Interviewer: The target is an XRE family transcriptional regulator, possibly one domain of it: MDSASELRERVKTMRRSAMAAALRNINLHVFKSKASAKQLSEYVADRLEVEPIEVRLWLIGEGVPESHVAGLLAVLNENSVWARHQLLPSERLAKAYEEDLYA

The starting binder is a nanobody, numbered sequentially rather than by an antibody scheme: QVQLQESGGGLVQAGGSLRLSCAASRSLDDALAENWYRQPPGMQRELVATILANGAEKYADSVKGRFTISRDRARNTVYLQMNSLKPEDTGVYYCNALDIDDADLEWEAYWGQGTQVTVSS

A model of the two together, with the target as the first chain:
């Protein structure tokens, strides 16, 4: 796998982790950290007008699709302060993670 | 805990076919993905095929058009139909299933023990 492909895979991993963090944030503020993955997916899916299974698939795929970022930010920002780059980290951020080995 | 068991491996001549099965001890209705991996001799394990809970199928380029993943929910079994086999397809084939851990919302995998496929020239 070449360097560009490795970077793209890291971006996907970071986006998956960002999606998990977003759902943990919603769980904390809306459900007192007591909701299951299914309950969280239903809550988000209802507000984004997608099927709950799609929200759960984002957790094993590439995180939130760009078409749904604004909607998910609106849900998160009812109780938090989130920006787009926290859900869709860039290749530059993924590259900085790799370069931590120099620090 | 879900246990996965692969079967259907064996020795086959190039050009032949095999059908692998991955039977689950319990329902996988909540699994988000079911995958087949293979480990060629002396190499790292590699993804071969995926079936997602929404029905989408994905394949490695090296097997597209020759391998087909399918799922029988009533039997809790995932299959890999392997046609036009090549010596390069030799390896240990593993199935897994992915789900989400409710505690941390991270995915986790449940793995089978593997079944050997050997394709002779």
């Amino acid at each position: 796998m070449d360097s560009a492909s490795e970077l793209r895979e890291r971006v996907k991993t970071m986006r998956r982790s960002a999606m998990a963090a977003a759902l943990r944030n919603i769980n904390l503020h809306v459900f007192k950290s007591k909701a299951s993955a299914k309950q969280l997916s239903e809550y988000v899916a209802d507000r984004l007008e997608v099927e709950p299974i799609e929200v759960r698939l984002w957790l094993i795929g590439e995180g939130v699709p760009e078409s749904h970022v604004a909607g998910l930010l609106a849900v998160l920002n009812e109780n938090s302060v989130w920006a787009r780059h926290q859900l869709l980290p860039s290749e530059r951020l993924a590259k900085a993670y790799e370069e931590d080995l120099y620090a | 805990q879900v246990q996965l068991q692969e079967s259907g491996g064996g020795l086959v001549q190039a050009g032949g076919s095999l059908r692998l099965s991955c039977a689950a001890s319990r329902s996988l209705d909540d699994a988000l993905a079911e995958n087949w991996y293979r480990q060629p001799p002396g190499m790292q394990r590699e993804l071969v095929a995926t079936i997602l809970a929404n029905g989408a199928e994905k394949y490695a380029d090296s097997v597209k058009g020759r391998f087909t993943i399918s799922r029988d929910r009533a039997r809790n079994t995932v299959y890999l139909q392997m046609n036009s086999l090549k010596p390069e397809d030799t390896g240990v084939y593993y199935c897994n299933a992915l789900d989400i851990d409710d505690a941390d919302l991270e995915w986790e995998a449940y793995w089978g023990q593997g079944t050997q496929v050997t394709v002779s020239s």

Where do they meet?

Designer: On a mostly helical surface. The binder's CDR1 and CDR2 lie against target I53, E54, R56, L57 and I60, while CDR3 covers target L23, R24, S36, A37, L40, L59 and I60. All structures and binding outcomes here are computed, not measured.

Interviewer: If we introduce A53V in CDR2, with D102Q and L105I in CDR3, should we expect the binder to improve?

Designer: Yes, improvement is expected. Binder residue 53 shifts from target I53 to L57. D102 touches target S36 and hydrogen-bonds to the A37 backbone, whereas Q102 rests on A37 and bonds to the backbones of both A37 and K38. I105 keeps leucine's contacts with target L23, R24, A37 and L40, adding A20 and a backbone hydrogen bond to R24. Nearby, binder W107 moves from target I60 toward R16 and S17. No single mutation can take the credit, and all three enter the running best.

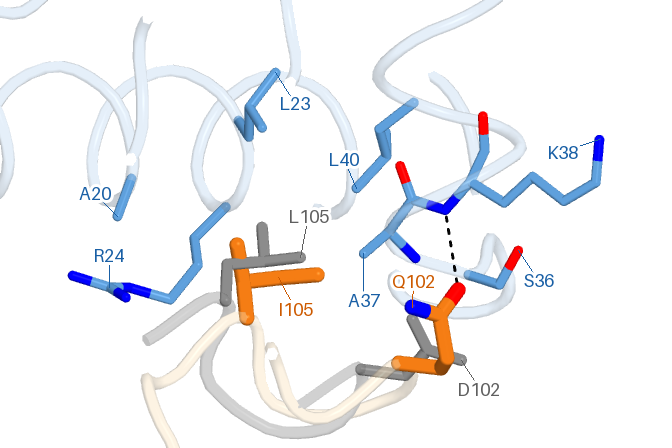
L105I and D102Q beside target L23, R24, A37 and K38, with old side chains gray, new ones orange and target residues blue. In every panel, a dashed line is a polar contact in that particular model; the text follows the consensus of the predictions, so the two can differ.

Interviewer: Should I expect I100L, in CDR3, to leave binding intact or change it?

Designer: Expect it to change greatly for the worse. Binder I100 sits against target L59, but with leucine no reliable complex emerges. Both side chains are hydrophobic and equal in size, so branching may matter in this setting. Isoleucine stays.

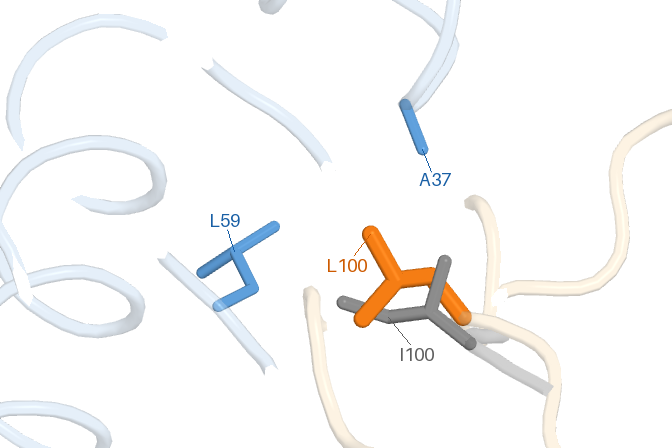
I100L near target A37 and L59.

Interviewer: Do Q102D, D104T and W107L, all in CDR3, improve binding?

Designer: No, predicted binding is worse. D102 returns to target S36 and keeps one bond to A37, giving up K38. T104 makes a backbone hydrogen bond to target R24, which D104 only grazes. W107 lies along target R16, S17, A20 and L59 and bonds to the L59 backbone, while L107 touches just I60. The losses may outweigh the gains, and the set is dropped.

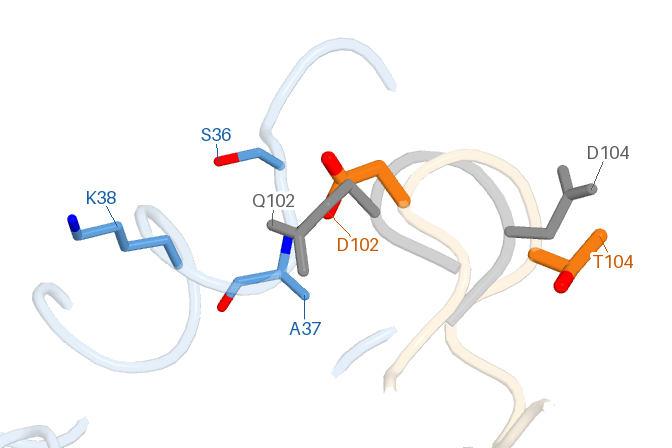
Q102D and D104T, with target S36, A37 and K38.

Interviewer: Say what Q102D with W107I does to the interaction.

Designer: Nothing notable; it is predicted to hold. D102 again loses target K38, and I107 trades tryptophan's broad contact for target I60. Elsewhere, binder I100 gains target R56 and binder D104 bonds to target R24, while binder D30 and I105 lose their bonds to R56 and R24 respectively. These shifts may cancel, and the running best stands.

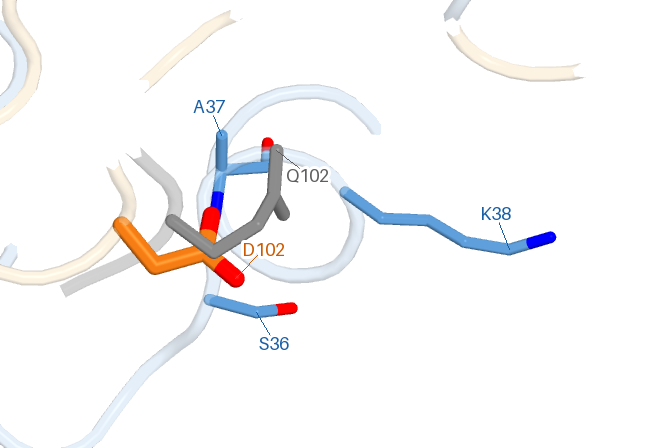
Q102D beside target S36, A37 and K38.

Interviewer: Does reverting I105L weaken or strengthen the association?

Designer: It weakens it sharply in the prediction, leaving no dependable binding position. Binder I105 nestles among target A20, L23, R24, A37 and L40. The starting design accommodates leucine here, so the preference for isoleucine probably depends on the accompanying mutations. We keep I105.

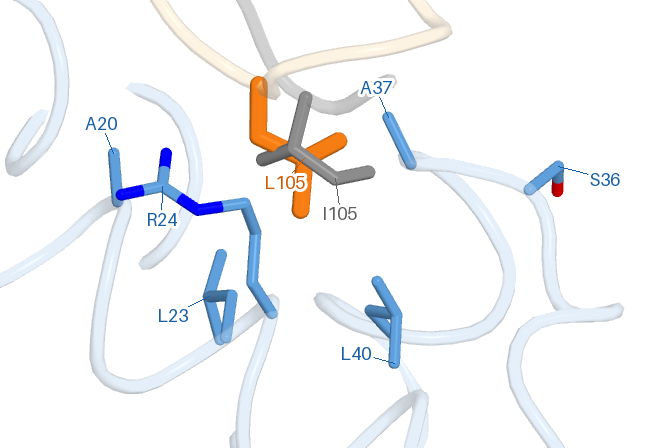
I105L among target A20, L23, R24, A37 and L40.

Interviewer: With D30W in CDR1, should we expect an improvement?

Designer: No, expect a steep decline. Binder D30 forms a salt bridge and a backbone hydrogen bond with target R56, and the tryptophan variant cannot be placed with confidence. It removes the charge and adds a large ring, either of which could be responsible. D30 remains.

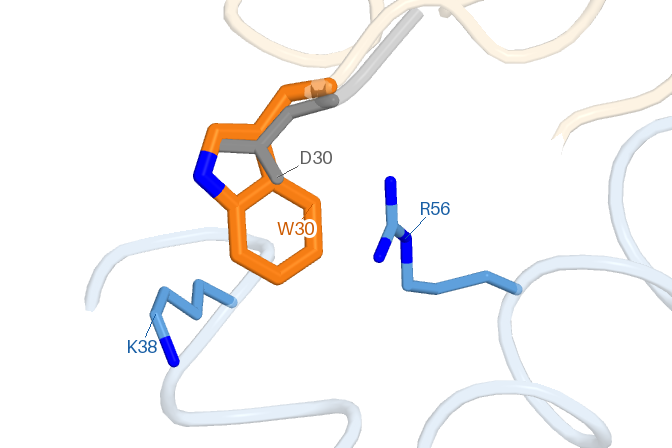
D30W near target K38 and R56, with the variant laid onto the earlier design's pose.

Interviewer: Would N54Y, in CDR2, leave binding intact or change it?

Designer: It changes predicted binding much for the worse. Binder N54 fits against target I53 and L57, but tyrosine yields no convincing complex. Hydrophobic neighbors might seem to invite a ring, yet there may be too little room. Asparagine is retained.

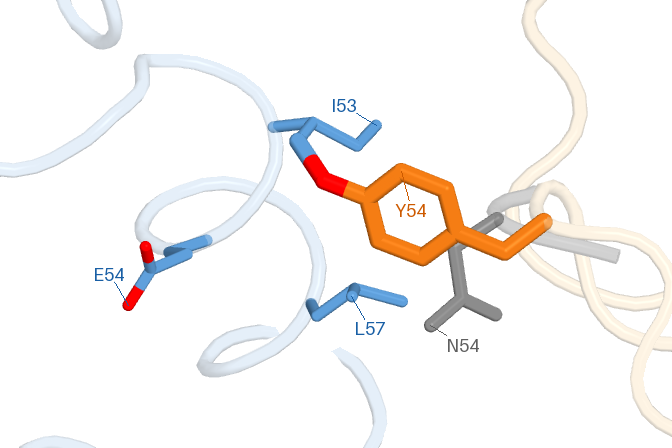
N54Y beside target I53, E54 and L57.

Interviewer: Does I100Y together with I105L improve binding?

Designer: No, the prediction is far worse, with no settled arrangement. Both original isoleucines make hydrophobic contacts, I100 with target L59 and I105 around target L23 and L40. Since I105L is damaging alone, this says little about tyrosine. Neither is kept.

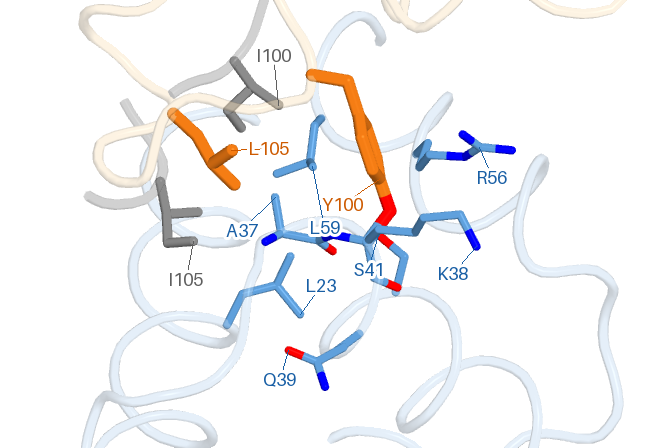
I105L and I100Y, with target L23, A37, R56 and L59.

Interviewer: What does I100R do to the interaction?

Designer: It is predicted to loosen it severely, and the binder's placement becomes uncertain. A long, positive side chain replaces the hydrophobic contact with target L59, close to target K38 and R56. Charge repulsion or poor fit could explain that. The running best is unchanged.

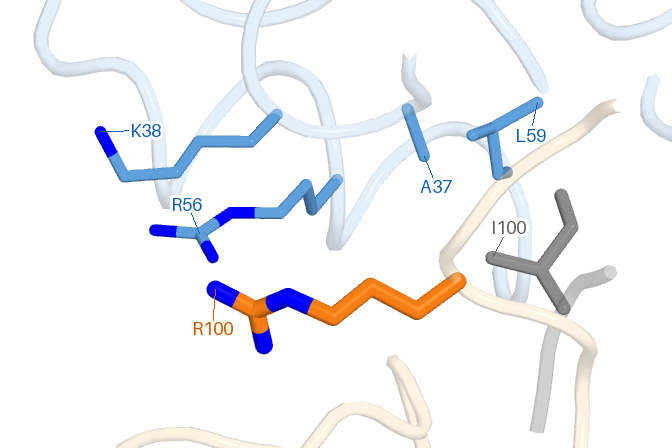
I100R near target A37, K38, R56 and L59.

Interviewer: Does the variant with D104T and W107V weaken or strengthen the association?

Designer: It is predicted to strengthen it. T104 gains the backbone bond to target R24, and V107 rests on target I60 instead of tryptophan's wider patch. Unlike the earlier variant containing T104, this one keeps Q102 and uses valine at 107, and either difference could matter. Binder I105 loses target A20, and binder D30 loses both bonds to target R56, so that salt bridge appears dispensable. Both mutations join the running best.

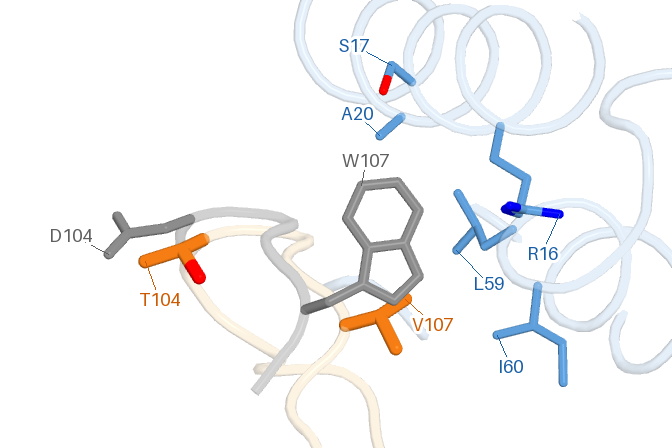
W107V and D104T, with target R16, S17, A20, L59 and I60.

Interviewer: If we introduce I100L on this background, should we expect the binder to improve?

Designer: Yes, improvement is expected. Binder I100 now touches target A37 and L59, and leucine keeps both while reaching R56. The same mutation fares very badly alongside D104 and W107, so T104 and V107 may seat the loop in a way that suits leucine's shape. L100 is carried forward.

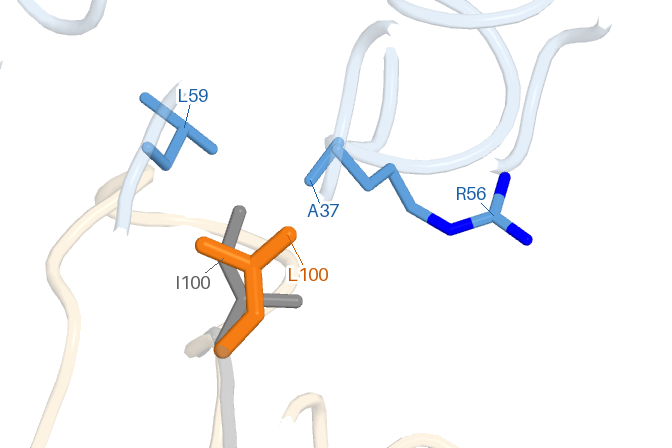
I100L against target A37, R56 and L59.

Interviewer: Should I expect A103R, in CDR3, to leave binding intact or change it?

Designer: Expect it to stay intact. Neither alanine nor arginine makes a lasting contact with the target, which probably explains the tolerance. With no clear gain, the running best stays as it is.

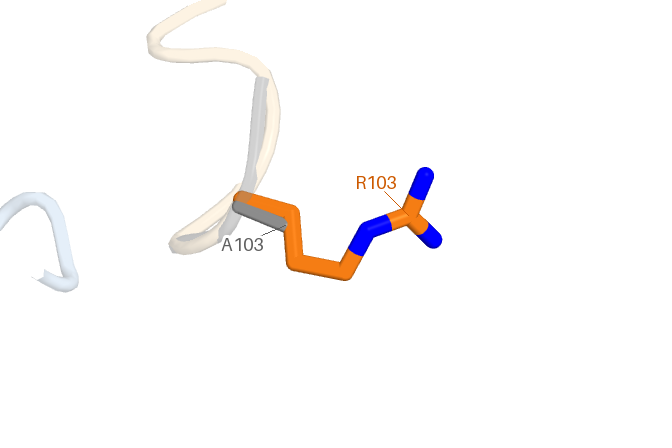
A103R, with no target residue close enough to be drawn.

Interviewer: Does A56D in CDR2, combined with D99I and A103R in CDR3, improve binding?

Designer: Yes, according to the prediction. None of these binder positions steadily touches the target before or after, so contacts do not explain it. A103R alone is neutral, which points to the other two or to the combination, perhaps through loop shape. All three go into the running best.

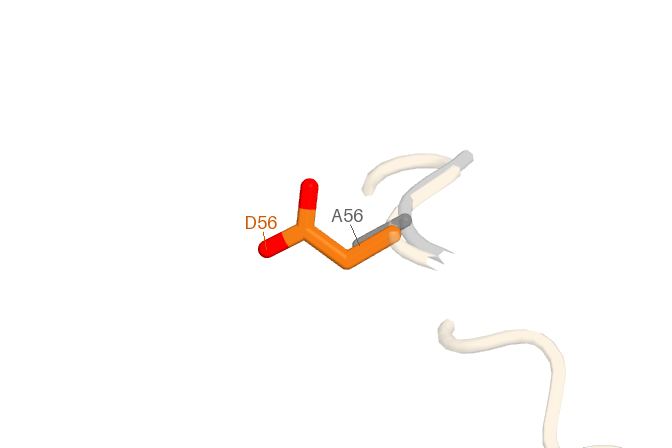
A56D, with no target residue near enough to show.

Interviewer: Say what L32Y in CDR1, paired with L100F, does to the interaction.

Designer: It loosens it greatly in the model, and no trustworthy complex forms. Binder L32 lies on target R56 and I60, and binder L100 on target A37, R56 and L59. Two rings could crowd the space around R56, though the pair cannot show which is at fault. Both leucines stay.

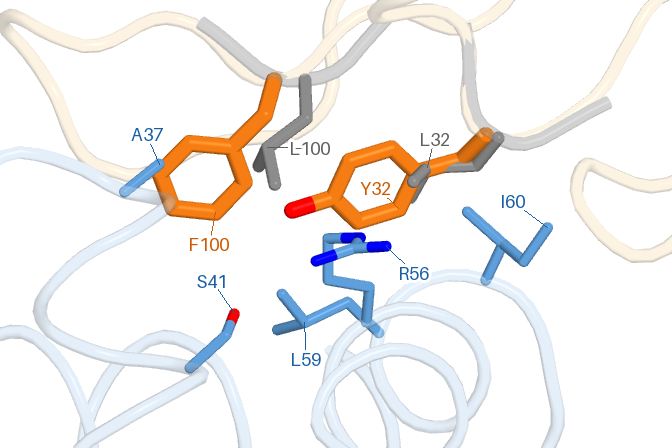
L32Y and L100F near target A37, R56, L59 and I60.

Interviewer: Does L32Y with the CDR3 mutations D101V and Q102I weaken or strengthen the association?

Designer: It is expected to weaken it heavily, again without a credible placement. Besides the change at L32, valine replaces an aspartate that only brushes target A37, and isoleucine lacks the amide with which glutamine can bond to the target's A37 and K38 backbone. The causes are entangled, and none of these is adopted.

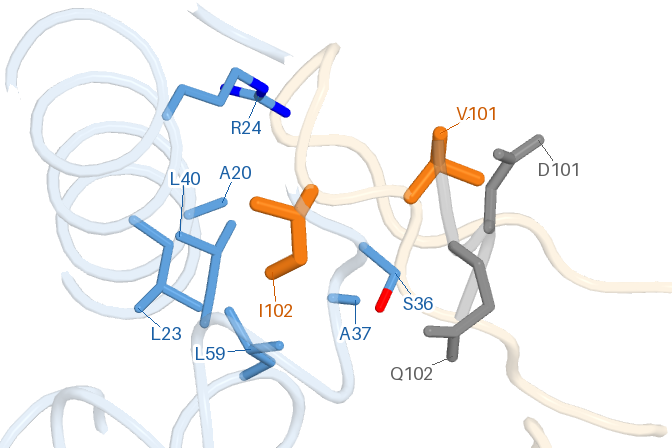
Q102I and D101V near target R24, S36, A37 and L40, with the variant laid onto the earlier design's pose.

Interviewer: If we introduce L32Y alone, should we expect an improvement?

Designer: No, expect a large decline, with the binding position unresolved. Leucine's fit against target R56 and I60 probably leaves no room for tyrosine. This mutation could by itself account for both preceding results, so their other mutations remain unjudged. L32 stays.

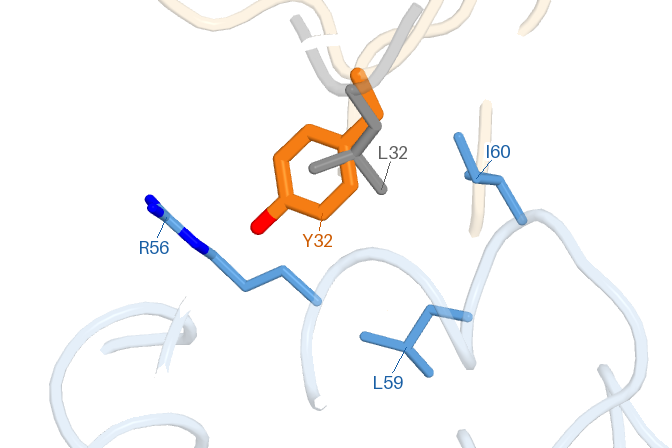
L32Y beside target R56, L59 and I60.

Interviewer: Which design is best overall?

Designer: The one carrying A53V, A56D, D99I, I100L, D102Q, A103R, D104T, L105I and W107V. It is predicted to bind far better than the start, with a confidently modelled interface.

Its sequence is: QVQLQESGGGLVQAGGSLRLSCAASRSLDDALAENWYRQPPGMQRELVATILVNGDEKYADSVKGRFTISRDRARNTVYLQMNSLKPEDTGVYYCNALILDQRTIEVEAYWGQGTQVTVSS

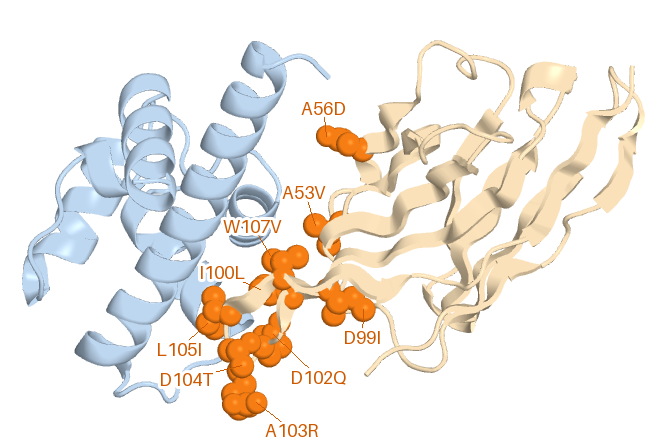
The final complex, with the target pale blue, the binder pale orange and side chains that differ from the start as orange spheres.

Interviewer: What does this target want from a binder?

Designer: The predictions favor aliphatic side chains of modest size along its helices. Binder L32, L98 and V107 cover target I60, and binder L52, V53 and the small polar N54 gather on target L57, the latter two also touching I53. Binder L100 spans target A37, R56 and L59, while binder I105 sits among target L23, R24, A37 and L40. For hydrogen bonds, the best design uses Q102 against the target's A37 and K38 backbone, and the backbones of T104 and I105 against target R24.

The predictions argue against tryptophan at binder position 30, tyrosine at 32 or 54, and arginine at 100. They also warn against treating leucine and isoleucine as interchangeable: the final loop suits leucine at 100 and carries isoleucine at 105, but both choices appear to depend on the residues around them.